Swaps in an antibody Fv against a Eubacteriales sporulation protein

The target is a sporulation protein from Eubacteriales: MEKEPFFPSEVTGGAFKVTLTGRGRAWVEQHQGLLGYTAEEALFRTKEGTLRISGANLRFLRYSSSDAIVTGRIDAISVLGGGT

The starting Fv, with each chain numbered sequentially, is: VH: QVQLVQSGAEVKKPGESLKISCKGSGYTFTDYYIGWVRQKPGKGLEWVGIISPRSGSTRYSPSFQGLVTFSADKSSSTAYLQWSSLQASDTAIYYCARNLSAVTNWSTAVWGQGTTVTVSS VL: QSVLTQPPSASGTPGQRVTISCSGGSSSIGDQLVNWYQQLPATAPKLLIYNDDERPSGVSDRFSGSKSGTSASLAISGLQSVDEADYFCAAFDVSLEAYLFGGGTKLTVL

Nothing here is measured: the structures come from a prediction model, and each effect on binding is a computed judgment of the interface.

Step 1 makes the swaps heavy S55->K and light F92->S. The serine hydrogen-bonds to target E40, and the phenylalanine rests against target Y37. The pair ranks worse than the start. K55 touches E40 without the hydrogen bond, and S92 has no lasting contact, so either loss could be responsible.

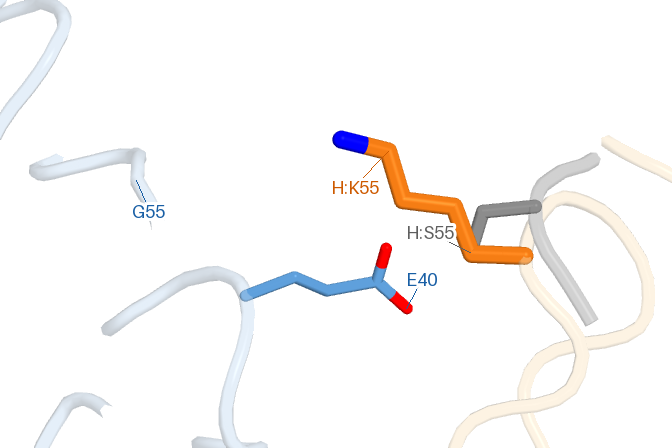
Heavy S55->K with target E40 and G55, showing the old side chain in gray, the new one in orange and the target in blue. Here and below, any dashes link polar atoms that lie close in one sampled model; the text follows the consensus of the predictions, so the two can differ.

Step 2 pairs heavy S107->Q, at a position without steady contact, with light Q32->K, where the glutamine lies against target Y63. This is computed to be unfavorable. The variant cannot be placed reliably, which leaves the cause open.

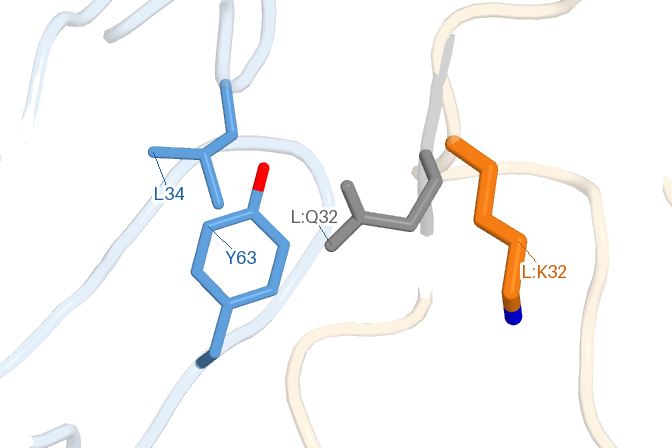
Light Q32->K, overlaid on the earlier pose, with target L34 and Y63.

Step 3 tries heavy W106->E and light E54->K. The tryptophan covers the target strand at L35, G36 and Y37, and the glutamate forms a salt bridge with target R45. The swaps are predicted to destabilize the complex. Neither new residue holds a contact and the pose shifts, plausibly because a broad nonpolar surface and a charge pair disappear together.

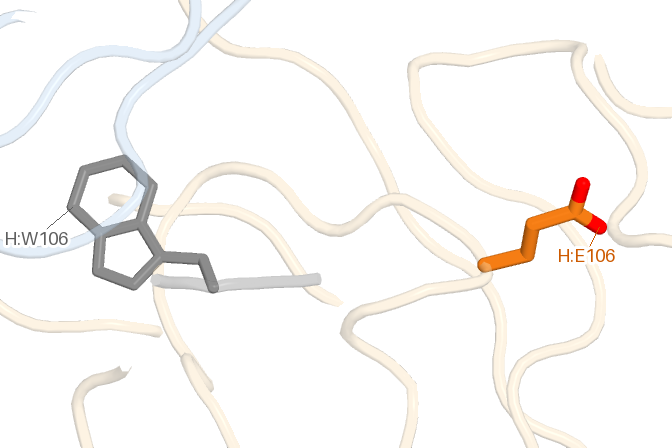
Heavy W106->E, with the old binder overlaid on the new pose.

In step 4, heavy Y33->R replaces a ring that sits against target T38 and hydrogen-bonds to E41, while light L33->S replaces a leucine touching target G33. The design ranks far worse. Lost packing may be to blame, but there is no trustworthy pose to inspect.

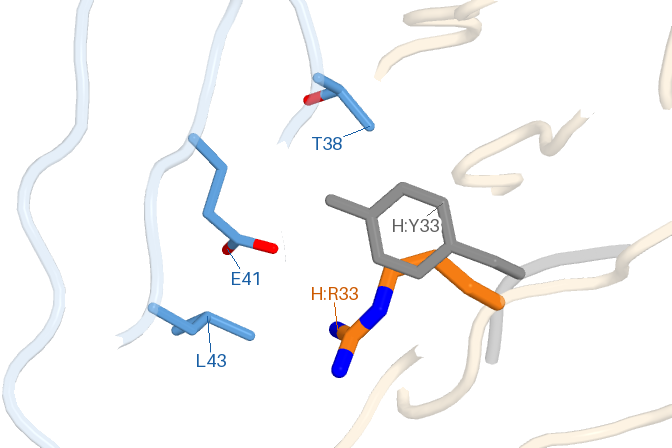
Heavy Y33->R with target T38, E41 and L43.

Step 5 combines light N51->E and light V94->I. The asparagine only grazes target L35 and R45, and the valine meets target F60 and Y63. The result ranks better and becomes the incumbent. E51 settles against L35 and R45, taking over the salt bridge from light E54, while I94 keeps the valine's partners. An acid better placed for R45 is the likeliest explanation, though neither swap is tested alone.

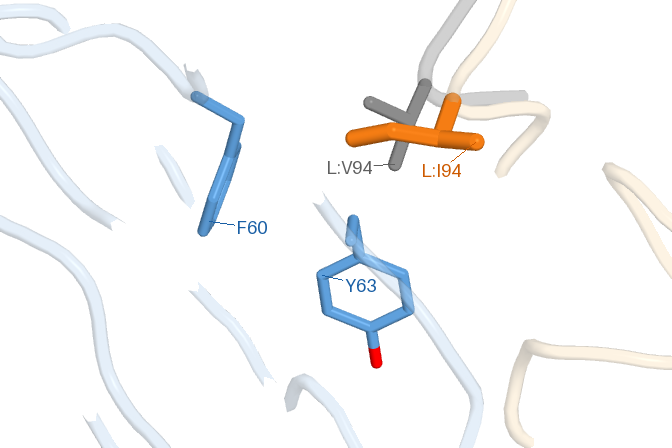
Light V94->I with target F60 and Y63.

Step 6 brings heavy I50->T, heavy T104->F and light L33->I. I50 brushes target T38, T104 touches target L35 and hydrogen-bonds to its backbone, and L33 contacts target G33 and R45. The trio is computed to be strongly unfavorable. The new residues make glancing contacts at most, and heavy N105 loses its backbone bond to L35. The bulky phenylalanine may pry CDR-H3 off the strand.

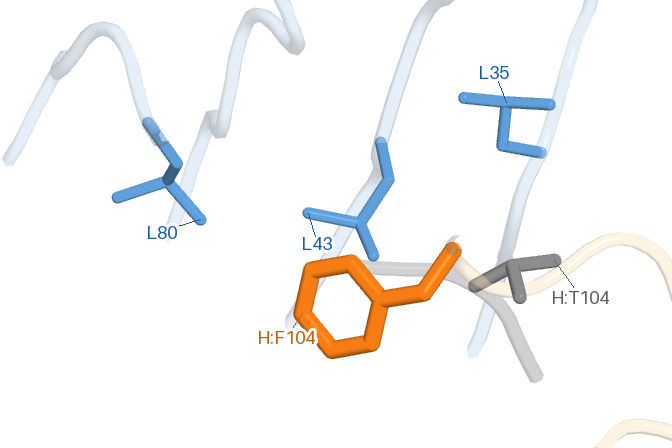
Heavy T104->F with target L35, L43 and L80.

Step 7 applies heavy Y33->L to the partner of target T38 and E41, and light E51->R to the partner of target L35 and R45. It ranks far below the incumbent. No dependable pose emerges, though leucine cannot hydrogen-bond through its side chain and arginine would be expected to repel R45.

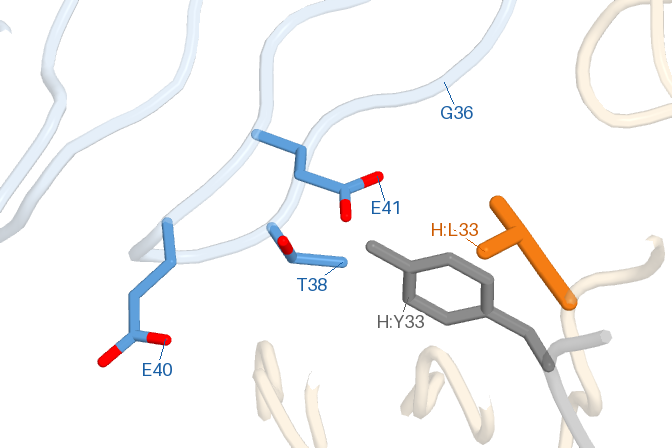
Heavy Y33->L with target G36, T38, E40 and E41.

Step 8 joins heavy D31->N, which starts without steady contact, to heavy W106->Y, where the indole spans target L34 through Y37. The prediction is a less stable complex. N31 stays unengaged, Y106 reaches only L35, and heavy T104 loses its hydrogen bond. Reduced coverage of the strand may be the cost in this setting.

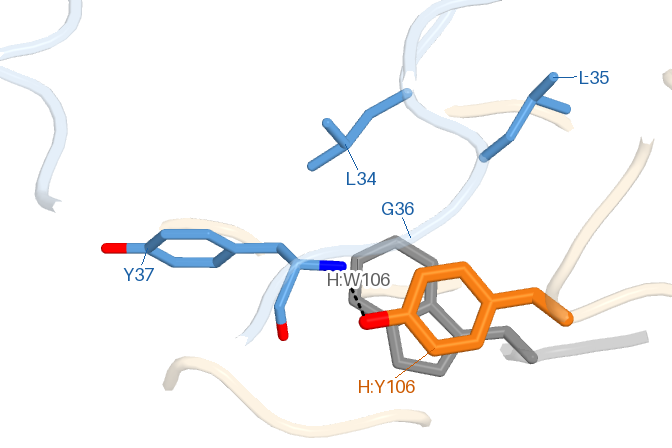
Heavy W106->Y with target L34, L35, G36 and Y37.

Step 9 makes heavy Y33->I, heavy V103->E and light I94->P. On the target, the tyrosine touches T38 and E41, the valine T50 and L80, and the isoleucine F60 and Y63. A large destabilization is predicted. The pose is too uncertain to read, but disturbing three packing sites at once is probably too much.

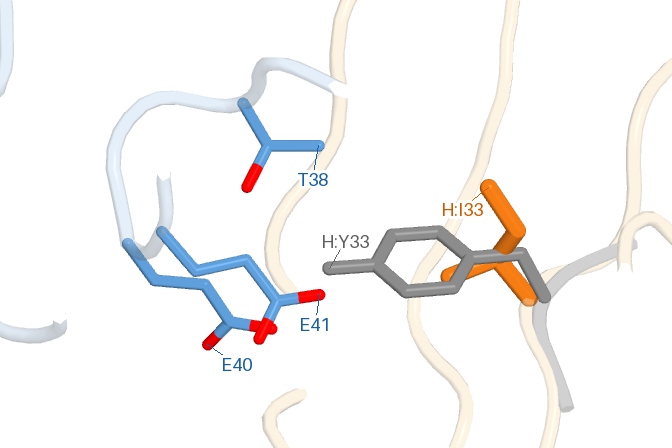
Heavy Y33->I, overlaid on the earlier pose, with target T38, E40 and E41.

Step 10 tries heavy N105->E, light D31->N and light E51->N. N105 pairs backbones with target L35 and touches G36, D31 lies against target Y63 and S64, and E51 engages target L35 and R45. The variant ranks worse. E105 keeps the backbone pairing but brings its charge near target E41, and N51 hands the salt bridge back to light E54. Repulsion and looser packing may outweigh the contacts N31 adds at target Y63 and S65.

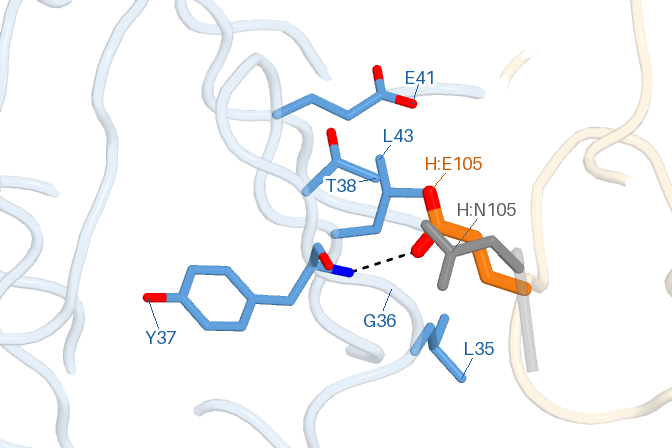
Heavy N105->E with target L35 through T38, E41 and L43.

Step 11 combines heavy Y33->I, heavy S55->D and light D31->E. The old residues contact target T38 and E41, target E40, and target Y63 and S64, respectively. Together the swaps are computed to be unfavorable. Light E31 keeps the same partners, so suspicion falls on I33, which disengages, and D55, which trades a hydrogen bond for a like charge beside E40.

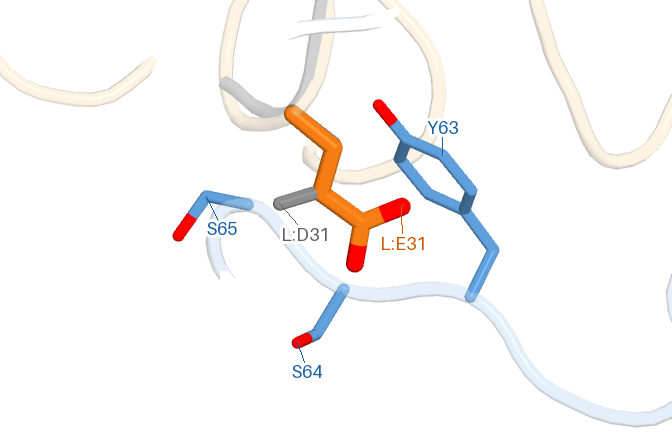
Light D31->E with target Y63, S64 and S65.

Step 12 changes the heavy chain with S52->F, R59->L and W106->L. S52 has no regular partner, R59 touches target Y37 and hydrogen-bonds to its backbone, and W106 covers target L34 through Y37. This ranks far worse. Without a reliable pose, a weakened hold around Y37 is only a guess.

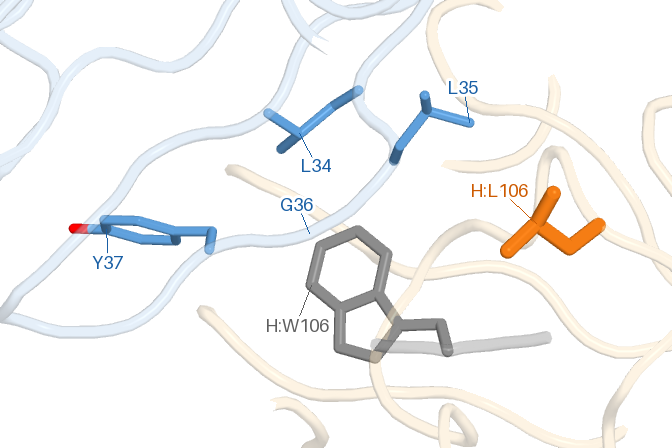
Heavy W106->L, overlaid on the earlier pose, with target L34 through Y37.

In step 13, heavy Y33->Q alters the contact with target T38 and E41, and light Q32->G the contact with target Y63. They are predicted to destabilize the complex greatly. Q33 just skims the tyrosine's partners and G32 loses Y63, apparently leaving both patches poorly covered.

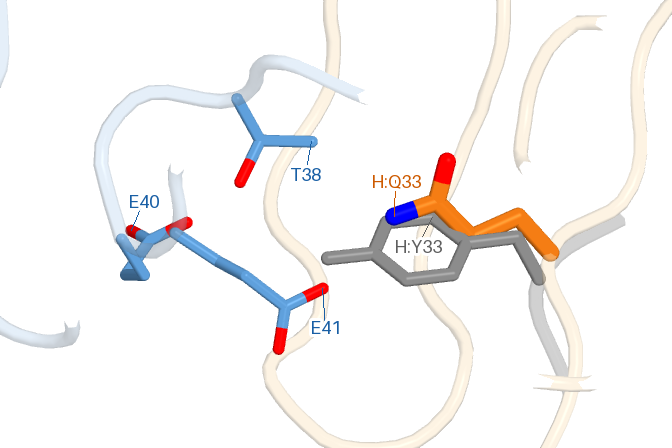
Heavy Y33->Q with target T38, E40 and E41.

Step 14 makes the heavy swaps D31->N, Y33->Q and N105->Y. D31 has no steady partner, Y33 holds target T38 and E41, and N105 lies along target L35 and G36. The combination is computed to be favorable, and all three pass into the incumbent. N31 and Q33 make no lasting contact, but Y105 keeps the backbone bond to L35, lies across target G36, T38 and L43, and hydrogen-bonds to E41. The new tyrosine seems to take over the old one's job, which would explain why Y33 is dispensable here.

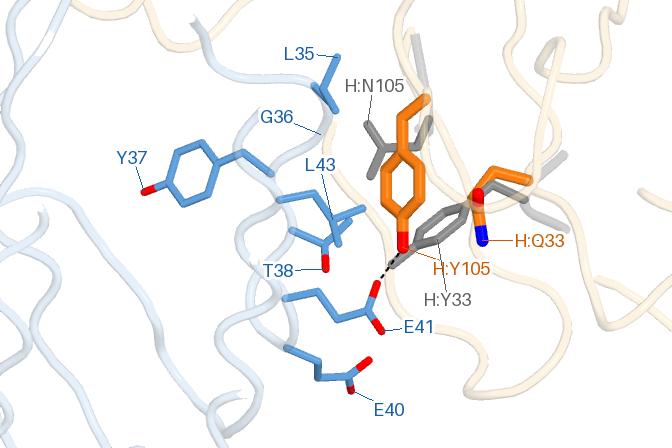
Heavy N105->Y and Y33->Q with target L35 through T38, E40, E41 and L43.

Step 15 tries heavy W106->Y, light D31->N and light Q32->G. W106 covers target L35 through Y37, D31 touches and hydrogen-bonds to the target stretch from Y63 to S65, and Q32 leans on Y63. The design ranks below the incumbent. Y106 and N31 stay engaged, although N31 loses the backbone bond to Y63. G32 loses contact altogether, making glycine the likeliest liability.

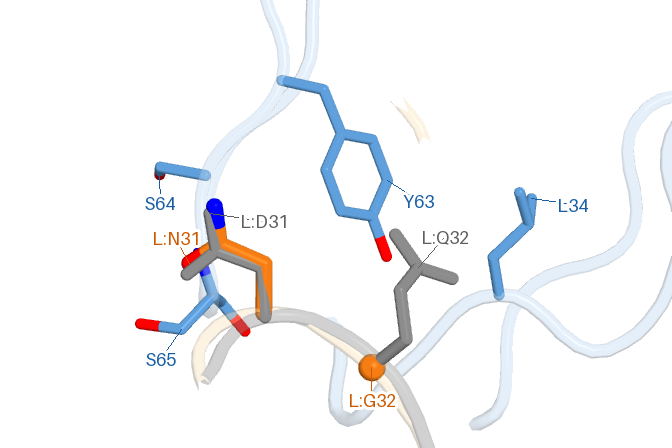
Light D31->N and Q32->G with target L34, Y63, S64 and S65.

Step 16 pairs heavy N99->D, at a position with no steady contact, with light I94->V, against target F60 and Y63. The change is computed to be unfavorable. D99 gains no partner and V94 keeps both, while heavy V103 slips off target T50. These contacts do not clearly explain the result.

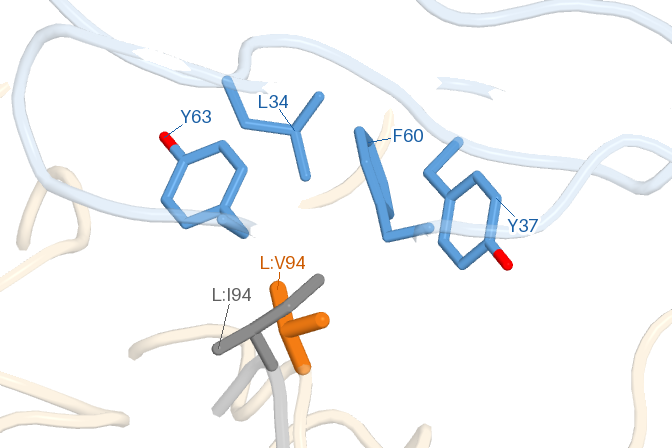
Light I94->V with target L34, Y37, F60 and Y63.

Step 17 makes heavy S57->Y and light D31->N. The serine hydrogen-bonds to target E40, and the aspartate engages target Y63 through S65. The pair is predicted to stabilize the complex and is carried forward. Y57 now rests on target T38 and A39, while N31 keeps the aspartate's contacts except the hydrogen bond to S65. The added aromatic packing is a plausible cause, but removing the light chain's charge may also contribute.

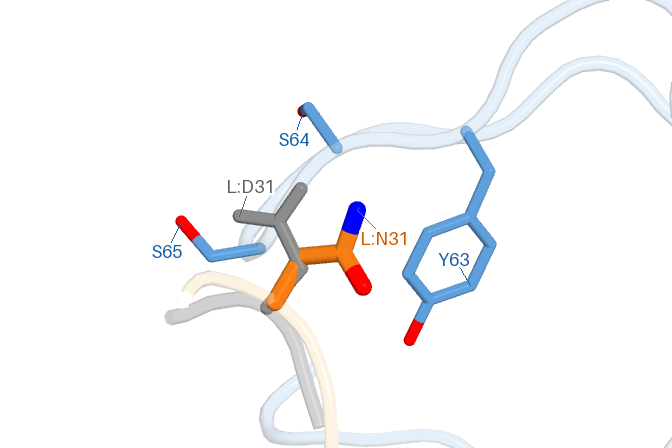
Light D31->N with target Y63, S64 and S65.

Step 18 revisits heavy W106->Y, over target L35 and G36, and light I94->V, against target F60 and Y63. It ranks about level, so the incumbent stays. Both residues keep their partners, and Y106 adds a hydrogen bond to the backbone of target Y37. The smaller side chains seem tolerable here, although opposing effects could be cancelling.

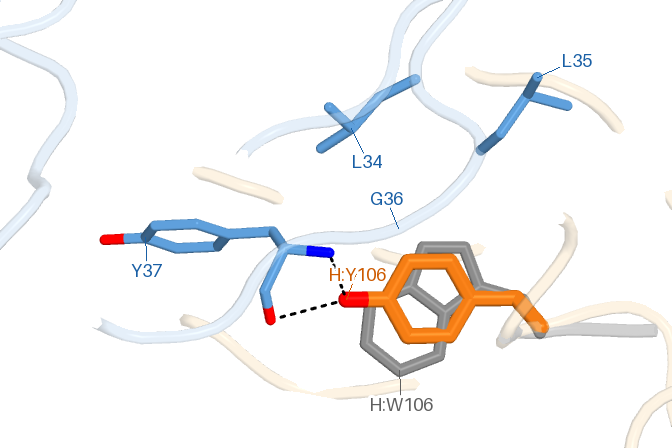
Heavy W106->Y with target L34, L35, G36 and Y37.

The best design overall is that of step 17, carrying heavy D31->N, Y33->Q, S57->Y and N105->Y with light D31->N, N51->E and V94->I. It ranks far better than the start, with moderate confidence in its predicted interface. Its sequence is: VH: QVQLVQSGAEVKKPGESLKISCKGSGYTFTNYQIGWVRQKPGKGLEWVGIISPRSGYTRYSPSFQGLVTFSADKSSSTAYLQWSSLQASDTAIYYCARNLSAVTYWSTAVWGQGTTVTVSS VL: QSVLTQPPSASGTPGQRVTISCSGGSSSIGNQLVNWYQQLPATAPKLLIYEDDERPSGVSDRFSGSKSGTSASLAISGLQSVDEADYFCAAFDISLEAYLFGGGTKLTVL

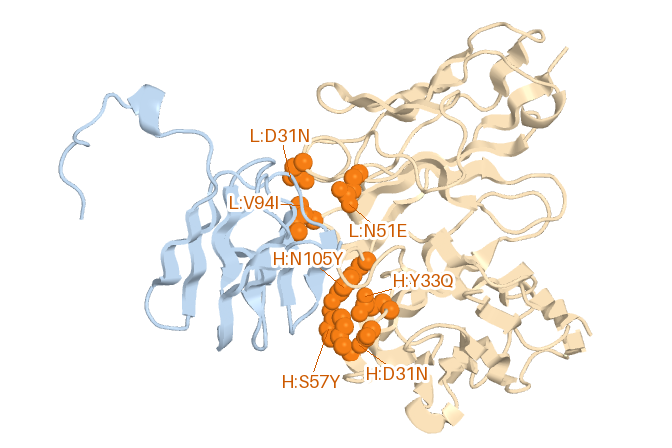
The final complex, with the target in pale blue, the binder in pale orange and side chains that differ from the start as orange spheres.

The predictions favor a binder whose CDR-H3 follows the target strand from L35 to T38, with heavy 105 pairing backbones with L35. They favor a tyrosine reaching target T38 and E41, from heavy 33 or, in the best design, heavy 105. Around it sit threonine at heavy 104, an aromatic at heavy 106, where tryptophan is the safer choice, and tyrosine at heavy 57. Heavy R59, light F92 and light E97 surround target Y37. On the light chain, the favored designs offer glutamate at 51 to target R45 and enclose target Y63 with asparagine or aspartate at 31, glutamine at 32 and a branched hydrophobic residue at 94.

The predictions argue against acids at heavy 55 or 105 beside target E40 and E41, positive charges facing target R45, a bulky ring at heavy 104, glycine at light 32, and removing heavy Y33 with nothing to cover its patch. Because every step combines swaps, each of these preferences remains an inference.